The target is a DUF3006 domain-containing protein from a Gemmatimonadota bacterium, and the binder is a minibinder of 64 residues.

Target sequence: MTEREAFYSVDRLERAVAVLVGDDGVGLDVLKQALPVKVREGVVLRVRLDAGGKPDWSSATVDDAERERRLQEARDRVERLRRTDPGGDVAL

Starting binder sequence: SKRQIKWLIKEWKKAYEALKKGRKAPKPGDLEISPWEMKELIKENAPELLEEFEELLEKIRKLQ

The predicted pose of the binder on its target:
């Protein structure tokens, strides 16, 4: 239990940089060449953290199962929203 | 659904307008939906709106 992992979502790609967002909502600019895998927008990366809590980008792997789990959770949140119902639930 | 996506984009526009006025922006529609989640849902349900949403996000980033 000495190894920790974090997930980063690829928010957008720029020319040399992938803009990643962690679970704390903080965006990071990471050089594409620092990543061991090719990424596209929407990809979720699983990354090991070093002893100082810093991501070890060389450990990054694509985790499609986590991506799908997160999207399904987002879909479920949208479906439960009373205020997003286009059928005319009460708006305040 | 596409209608829900359109509604969420309107909520993001409201948040943008609040930020322009110097107000604290609430999360759109009291939703805990990240920009990443919004883009993926748009790609899935209403891909024609993706460019509009990305422009809105850029405007919001410039205010922050």
């Amino acid at each position: 239990m000495t190894e920790r992992e974090a997930f980063y979502s690829v928010d957008r790609l720029e020319r040399a940089v992938a803009v990643l967002v962690g679970d704390d909502g903080v965006g990071l600019d990471v050089l594409k060449q620092a990543l061991p895998v090719k990424v596209r927008e929407g990809v979720v990366l699983r990354v090991r953290l070093d002893a100082g809590g810093k991501p070890d980008w060389s450990s990054a792997t694509v985790d499609d199962a986590e991506r799908e789990r997160r999207l399904q959770e987002a879909r479920d949140r949208v479906e439960r929203l009373r205020r997003t119902d286009p059928g005319g639930d009460v708006a305040l | 659904s596409k209608r829900q996506i359109k509604w969420l984009i309107k909520e993001w526009k409201k948040a943008y307008e609040a930020l322009k006025k110097g107000r604290k922006a609430p999360k759109p529609g009291d939703l805990e939906i990240s920009p990443w989640e919004m883009k993926e849902l748009i790609k899935e349900n209403a891909p024609e709106l993706l460019e509009e949403f990305e422009e809105l996000l850029e405007k919001i980033r410039k205010l922050q």

Every structure, contact and effect described here is computed by a structural model, not measured; the effects are likely, but remain unverified.

Problem: Gly29 sits in the loop between the binder's first and second helices. What does the substitution Gly29Val do?

Solution: With Gly29Val, predicted binding is essentially unchanged, so the starting design remains the best design so far. Neither the glycine nor the valine makes a lasting contact with the target. The added side chain probably matters little because it meets nothing there.

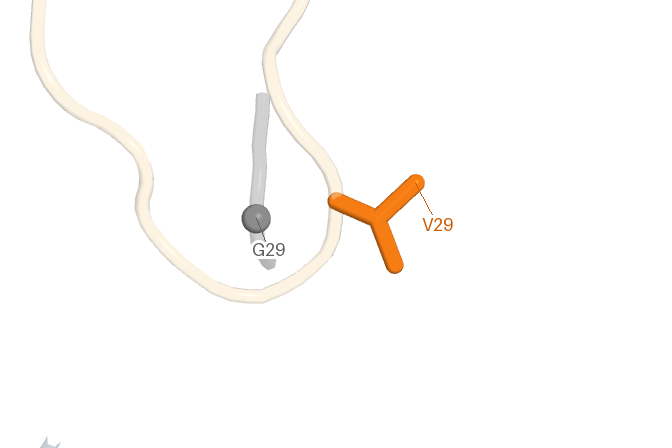
Close-up of Gly29Val, with the old side chain in gray, the new one in orange and target residues to be shown in blue, though none is close enough to be drawn here. Here and below, any dashes link polar atoms that lie close in one sampled model; only those that persist from model to model count as bonds in the text.

Problem: A double mutant of the starting design combines Leu41Arg, in the second helix, with Arg61His, in the third. How does the pair fare?

Solution: Together, Leu41Arg and Arg61His are predicted to weaken binding greatly, and the pair is dropped. Before the change, the binder's Leu41 lightly touches the target's Ala74, Arg75 and Val78, while Arg61 forms a salt bridge with Asp11 and lies against Arg12. Afterwards the model finds no dependable placement for the binder. A new positive charge near the target's Arg75 may be unfavorable, and histidine is a less reliable partner for Asp11 than arginine, but the mutant cannot show which substitution does the harm.

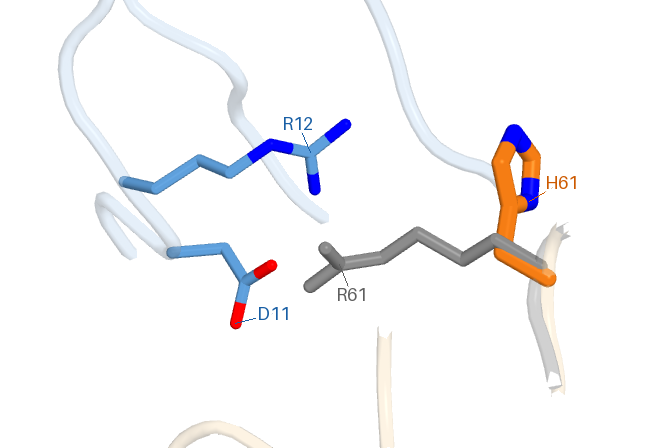
Close-up of Arg61His, with target residues Asp11 and Arg12.

Problem: Arg23 lies in the same loop as Gly29. What follows when its charge is reversed by Arg23Glu in the starting design?

Solution: Arg23Glu leaves predicted binding about the same, and the best design so far stays as it is. Neither side chain has a steady contact with the target. Even a full reversal of charge seems to count for little at a position this detached from the interface.

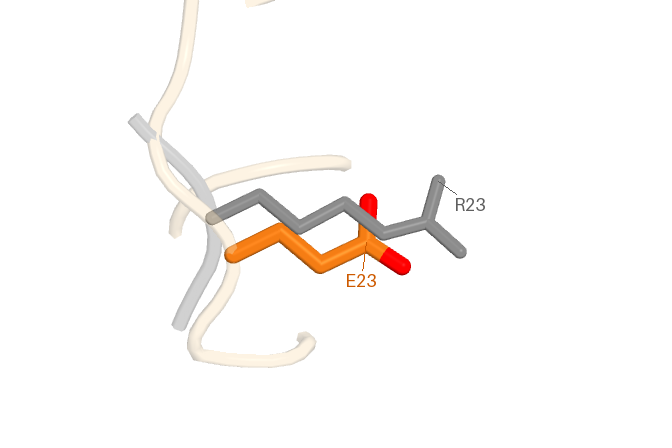
Close-up of Arg23Glu, with no target residue close enough to be drawn.

Problem: The next mutant joins Arg3Gln, near the start of the first helix, to Lys39Tyr, in the second. What is the combined effect?

Solution: Arg3Gln and Lys39Tyr together are predicted to destabilize the complex severely, so neither is kept. In the best design so far, the binder's Arg3 has no steady contact, whereas Lys39 forms a salt bridge with the target's Asp11 and its side chain hydrogen-bonds to that residue's backbone. The mutant has no reliable predicted pose. Tyrosine lacks the positive charge that pairs with Asp11, which may contribute, although the two substitutions are not separated here.

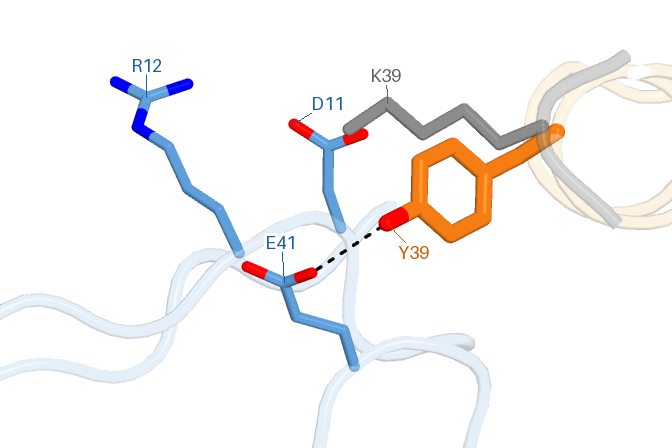
Close-up of Lys39Tyr, with target residues Asp11, Arg12 and Glu41.

Problem: Glu37 is in the binder's second helix. Can an aromatic residue take its place, as in Glu37Tyr?

Solution: Predicted binding is much weaker with Glu37Tyr, and glutamate is retained. The original Glu37 packs against the target's Ala74 and forms a salt bridge with Arg77. With tyrosine, the model no longer places the binder with any confidence. A likely reason is size: the bulky ring may not fit where the slimmer side chain lies against Ala74.

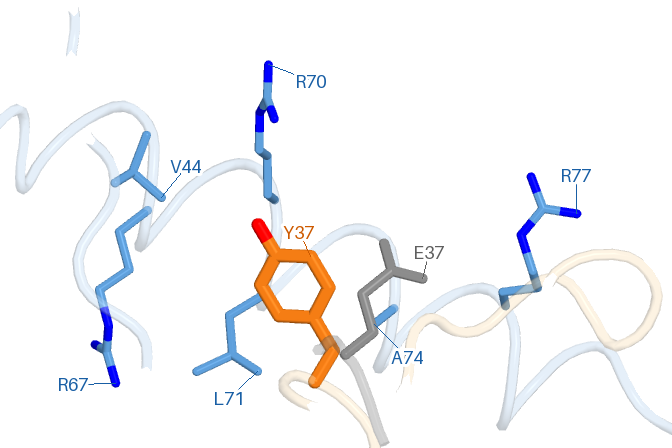
Close-up of Glu37Tyr, with target residues Val44, Arg67, Arg70, Leu71, Ala74 and Arg77.

Problem: Trp12 is in the first helix. What happens when one aromatic residue replaces another, in Trp12Tyr?

Solution: Trp12Tyr is predicted to strengthen binding, and it is carried forward in the new best design so far. Yet neither Trp12 nor Tyr12 steadily contacts the target. The contacts therefore do not explain the gain.

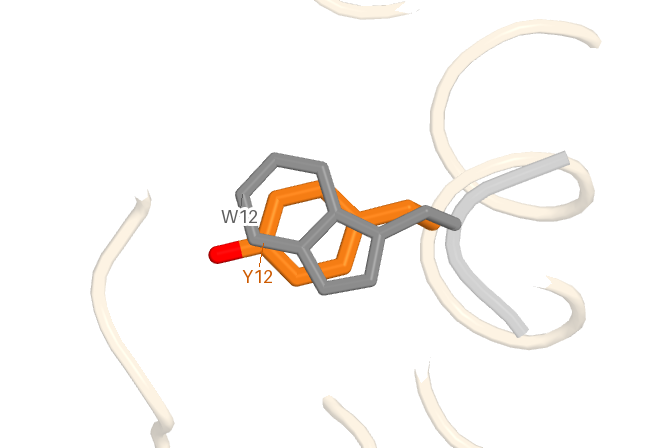
Close-up of Trp12Tyr, with no target residue close enough to be drawn.

Problem: Now carrying Tyr12, the design receives two substitutions: Arg3Leu in the first helix and Trp36His in the second. Does the complex hold?

Solution: With Arg3Leu and Trp36His, the complex is predicted to be far less stable, and both are rejected. Beforehand, the binder's Arg3 only grazes the target's Asp89 and Ala91, while Trp36 packs against Ser9, Gly42, Val44, Arg67 and Leu71. The mutant has no trustworthy pose. Histidine is smaller and more polar than tryptophan, so it may fail to fill that broad contact, though Arg3Leu could also play a part.

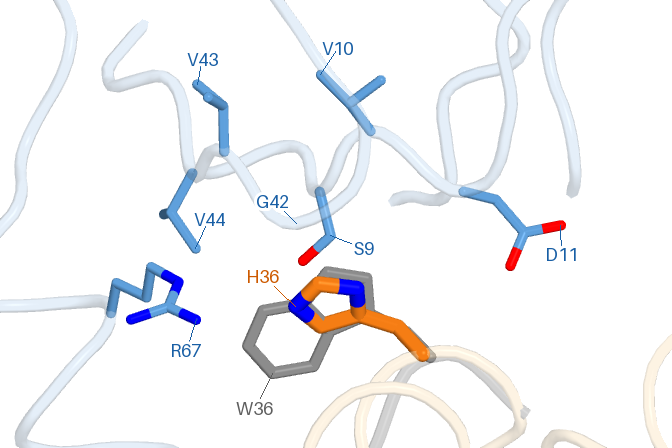
Close-up of Trp36His, with target residues Ser9, Val10, Asp11, Gly42, Val43, Val44 and Arg67.

Problem: Lys39 is now changed on its own, to histidine. What does Lys39His do to the best design so far?

Solution: Predicted binding is reduced by Lys39His, so lysine stays. Lys39 has both a salt bridge with the target's Asp11 and a side-chain hydrogen bond to its backbone; His39 merely touches Glu41. Elsewhere, the binder's Gln4 loses its side-chain hydrogen bond to the backbone of Val78, and Arg61 no longer packs against Arg12. Histidine is shorter and often uncharged, which probably makes it a poorer partner for the acidic Asp11.

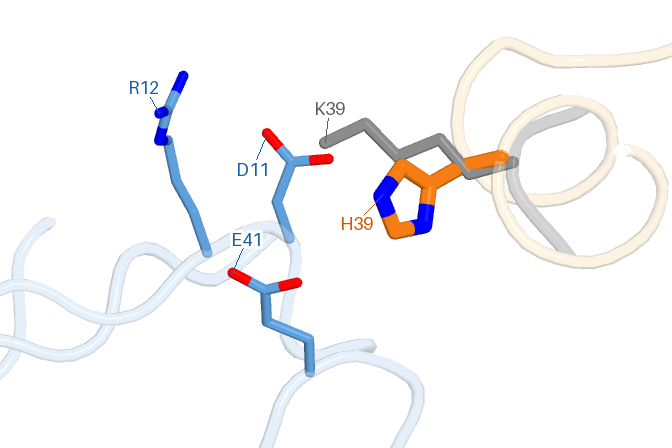
Close-up of Lys39His, with target residues Asp11, Arg12 and Glu41.

Problem: Glu40 is the next residue along the second helix. What if its charge gives way to an oily side chain, in Glu40Met?

Solution: Glu40Met leaves predicted binding roughly where it was, and the best design so far is not replaced. The binder's Glu40 forms a salt bridge with the target's Arg67 and packs against Leu71. Met40 gives up the salt bridge, keeps the contact with Leu71 and adds one with Gly42. The extra packing may offset the lost charge pairing.

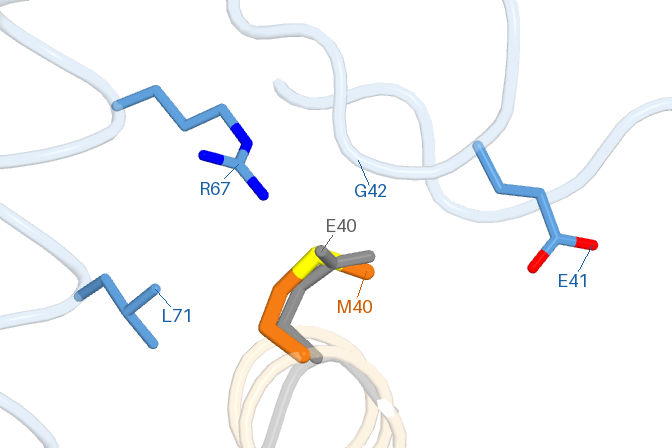
Close-up of Glu40Met, with target residues Glu41, Gly42, Arg67 and Leu71.

Problem: Glutamine is polar and fairly long, but neutral. Can it stand in for lysine in Lys39Gln?

Solution: It cannot do so fully: Lys39Gln is predicted to weaken binding and is not kept. The salt bridge and side-chain hydrogen bond to the target's Asp11 disappear, leaving Gln39 with slight contacts to Asp11 and Glu41. The binder's Trp36 gains packing against Arg70, but this does not rescue the mutant. Loss of the positive charge beside two acidic residues is a plausible cause.

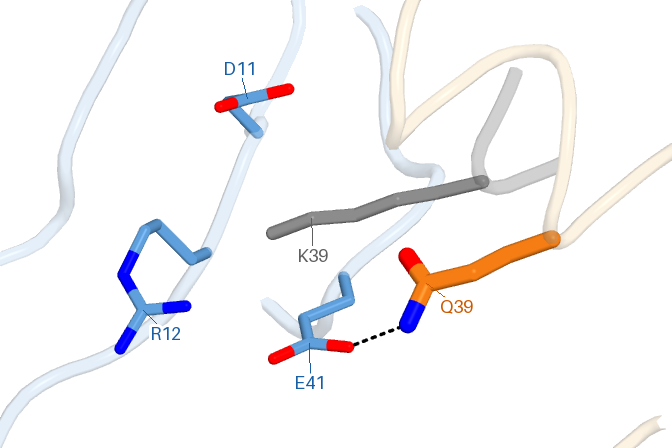
Close-up of Lys39Gln, with target residues Asp11, Arg12 and Glu41.

Problem: Trp7 is in the first helix, one of the binder's largest side chains. What does the smaller Ile bring, in Trp7Ile?

Solution: Trp7Ile is predicted to stabilize the complex, and it joins Tyr12 in the new best design so far. Trp7 packs against the target's Leu81, whereas Ile7 only brushes Asp85. Meanwhile the binder's Arg3 gains a salt bridge with Asp85, and Gln4 loses its side-chain hydrogen bond to the backbone of Val78. The new pairing of opposite charges may account for some of the gain.

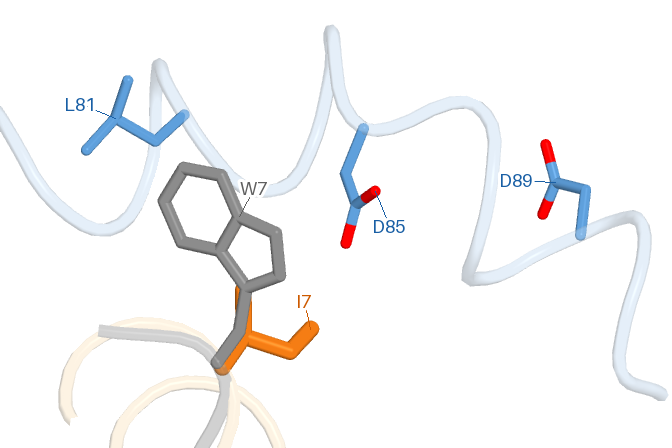
Close-up of Trp7Ile, with target residues Leu81, Asp85 and Asp89.

Problem: Two substitutions arrive together: Glu37Gln in the second helix and Glu58Lys in the third. What is their joint effect?

Solution: Predicted binding is improved by Glu37Gln and Glu58Lys, and both are carried forward. The binder's Glu37 packs against the target's Ala74 and pairs with Arg77; Gln37 keeps the packing but exchanges the salt bridge for a side-chain hydrogen bond to the backbone of Arg70. Position 58 has no steady target contact before or after. Around them, Gln4 gains packing on Leu81, Leu41 on Ala74, and Lys39 a salt bridge with Glu41, while Arg3, Ile33 and Trp36 lose packing on Gly88, Val78 and Val44 respectively. Glutamine's ability to hydrogen-bond without a charge may help, but the credit cannot be divided between the two.

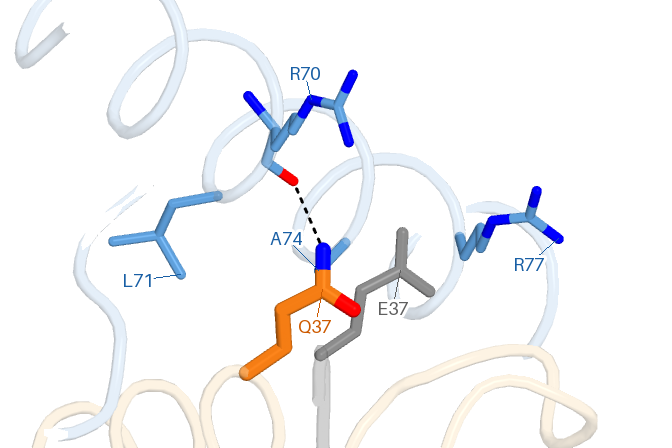
Close-up of Glu37Gln, with target residues Arg70, Leu71, Ala74 and Arg77.

Problem: Back in the first loop, Gly29 is replaced again, this time by proline. How does Gly29Pro compare with the best design so far?

Solution: Gly29Pro is predicted to weaken binding, and glycine remains. Gly29 lightly touches the target's Val21 and Gly25, while Pro29 packs against Val21. Despite that local gain, the binder's Leu41 loses its packing on Ala74. Proline's rigid ring restricts the backbone more than valine does, which may disturb the loop and what follows it.

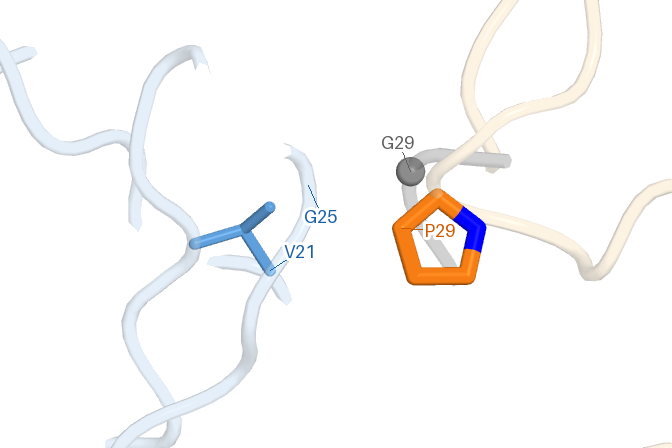
Close-up of Gly29Pro, with target residues Val21 and Gly25.

Problem: Trp36 is now tested alone, with a small polar replacement. What does Trp36Thr do?

Solution: The complex is predicted to be strongly destabilized by Trp36Thr, so tryptophan is kept. Trp36 packs against the target's Gly42, Arg67 and Leu71; Thr36 packs only against Ser9. The much smaller side chain probably cannot cover the same surface.

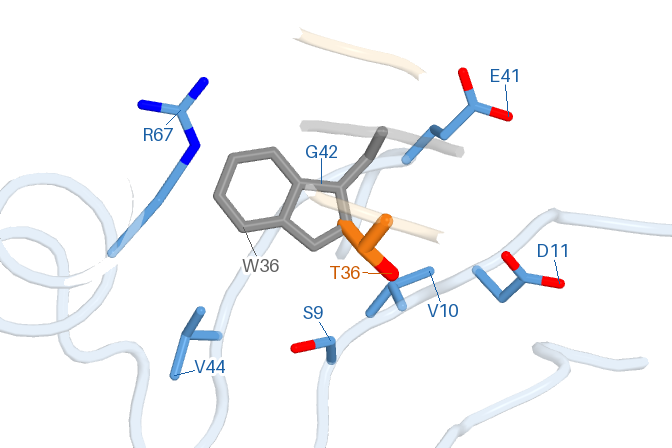
Close-up of Trp36Thr, with target residues Ser9, Val10, Asp11, Glu41, Gly42, Val44 and Arg67.

Problem: Position 37 now holds glutamine, within the second helix. Is proline acceptable there, as Gln37Pro?

Solution: Gln37Pro makes predicted binding far weaker, and Gln37 stays. The side-chain hydrogen bond to the backbone of the target's Arg70 is gone, and only light contact with Leu71 and Ala74 remains. Lys39 loses its salt bridge with Glu41 and Arg61 its packing on Arg12. Some contacts appear, too: the binder's Ile33 packs on Ala74, Trp36 on Val44, and the side chain of Lys39 hydrogen-bonds to the backbone of Asp11. Proline tends to disrupt helices, which may outweigh these gains.

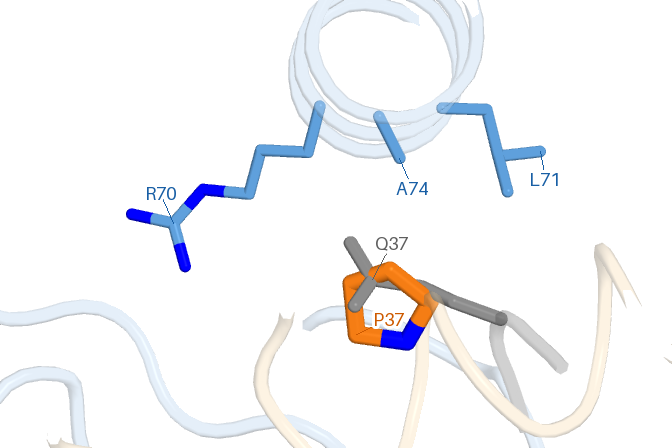
Close-up of Gln37Pro, with target residues Arg70, Leu71 and Ala74.

Problem: A further double mutant pairs Lys13Gln, in the first helix, with Glu52Tyr, in the third. Does it surpass the best design so far?

Solution: Lys13Gln and Glu52Tyr leave predicted binding about the same, so they are not adopted. Position 13 has no steady target contact in either form, while Tyr52 packs against the target's Leu92, which Glu52 does not. The binder's Lys6 also packs on Val90, Lys10 gains a side-chain hydrogen bond to the backbone of Ala91, and Trp36 packs on Arg70. The contacts do not explain why these additions bring no predicted gain.

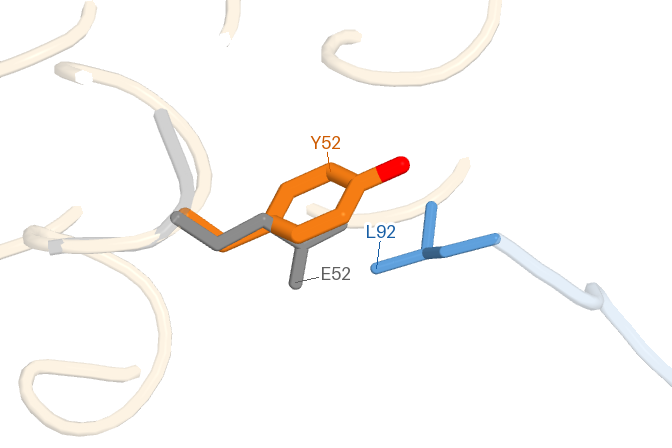
Close-up of Glu52Tyr, with target residue Leu92.

The overall best design carries Trp7Ile, Trp12Tyr, Glu37Gln and Glu58Lys, and its predicted binding is far stronger than that of the starting design.

Final binder sequence: SKRQIKILIKEYKKAYEALKKGRKAPKPGDLEISPWQMKELIKENAPELLEEFEELLKKIRKLQ

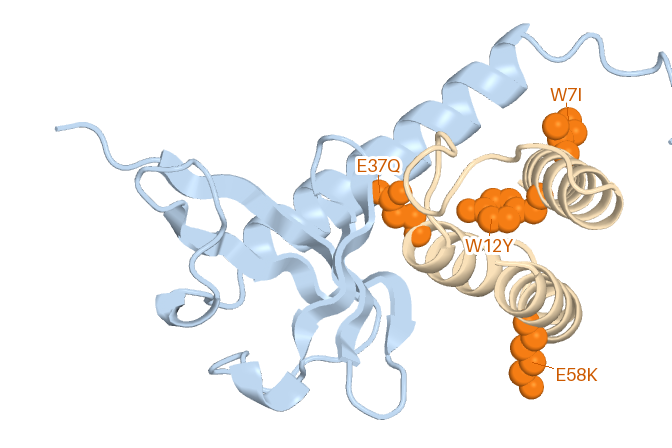
The whole final complex, with the target in pale blue, the binder in pale orange and the side chains that differ from the start as orange spheres.

For this target, the predictions favor a binder whose second helix carries much of the interface. Position 36 wants a large aromatic side chain: tryptophan covers the target's Gly42, Arg67 and Leu71, threonine alone is far weaker, and histidine fails in company with Arg3Leu. Position 39 wants a lysine facing the acidic Asp11 and Glu41; histidine and glutamine each weaken predicted binding, and tyrosine does badly alongside Arg3Gln. Position 37 suits a slim polar residue that can lie against Ala74. Glutamine appears in the best design, though its benefit is not separated from that of Glu58Lys, while tyrosine and proline are best avoided. Position 40 accepts either charge pairing with Arg67 or oily packing, since glutamate and methionine come out about equal.

On the first helix, isoleucine is favored over tryptophan at position 7, and Arg3 then pairs with the target's Asp85. Tyrosine is favored at position 12 for reasons the contacts do not reveal. Leu41, against Ala74, Arg75 and Val78, and Arg61, paired with Asp11, look worth keeping, but they are only tested together. Glu32 and Glu44 pair with the target's Arg77 and Arg75 in the final model, which suits acidic side chains, although neither is tested. In the first loop, position 29 tolerates valine but not proline, and position 23 tolerates a reversed charge. Above all, the predictions advise against trading away the broad packing of Trp36 or the positive charge of Lys39, and against placing proline inside the second helix.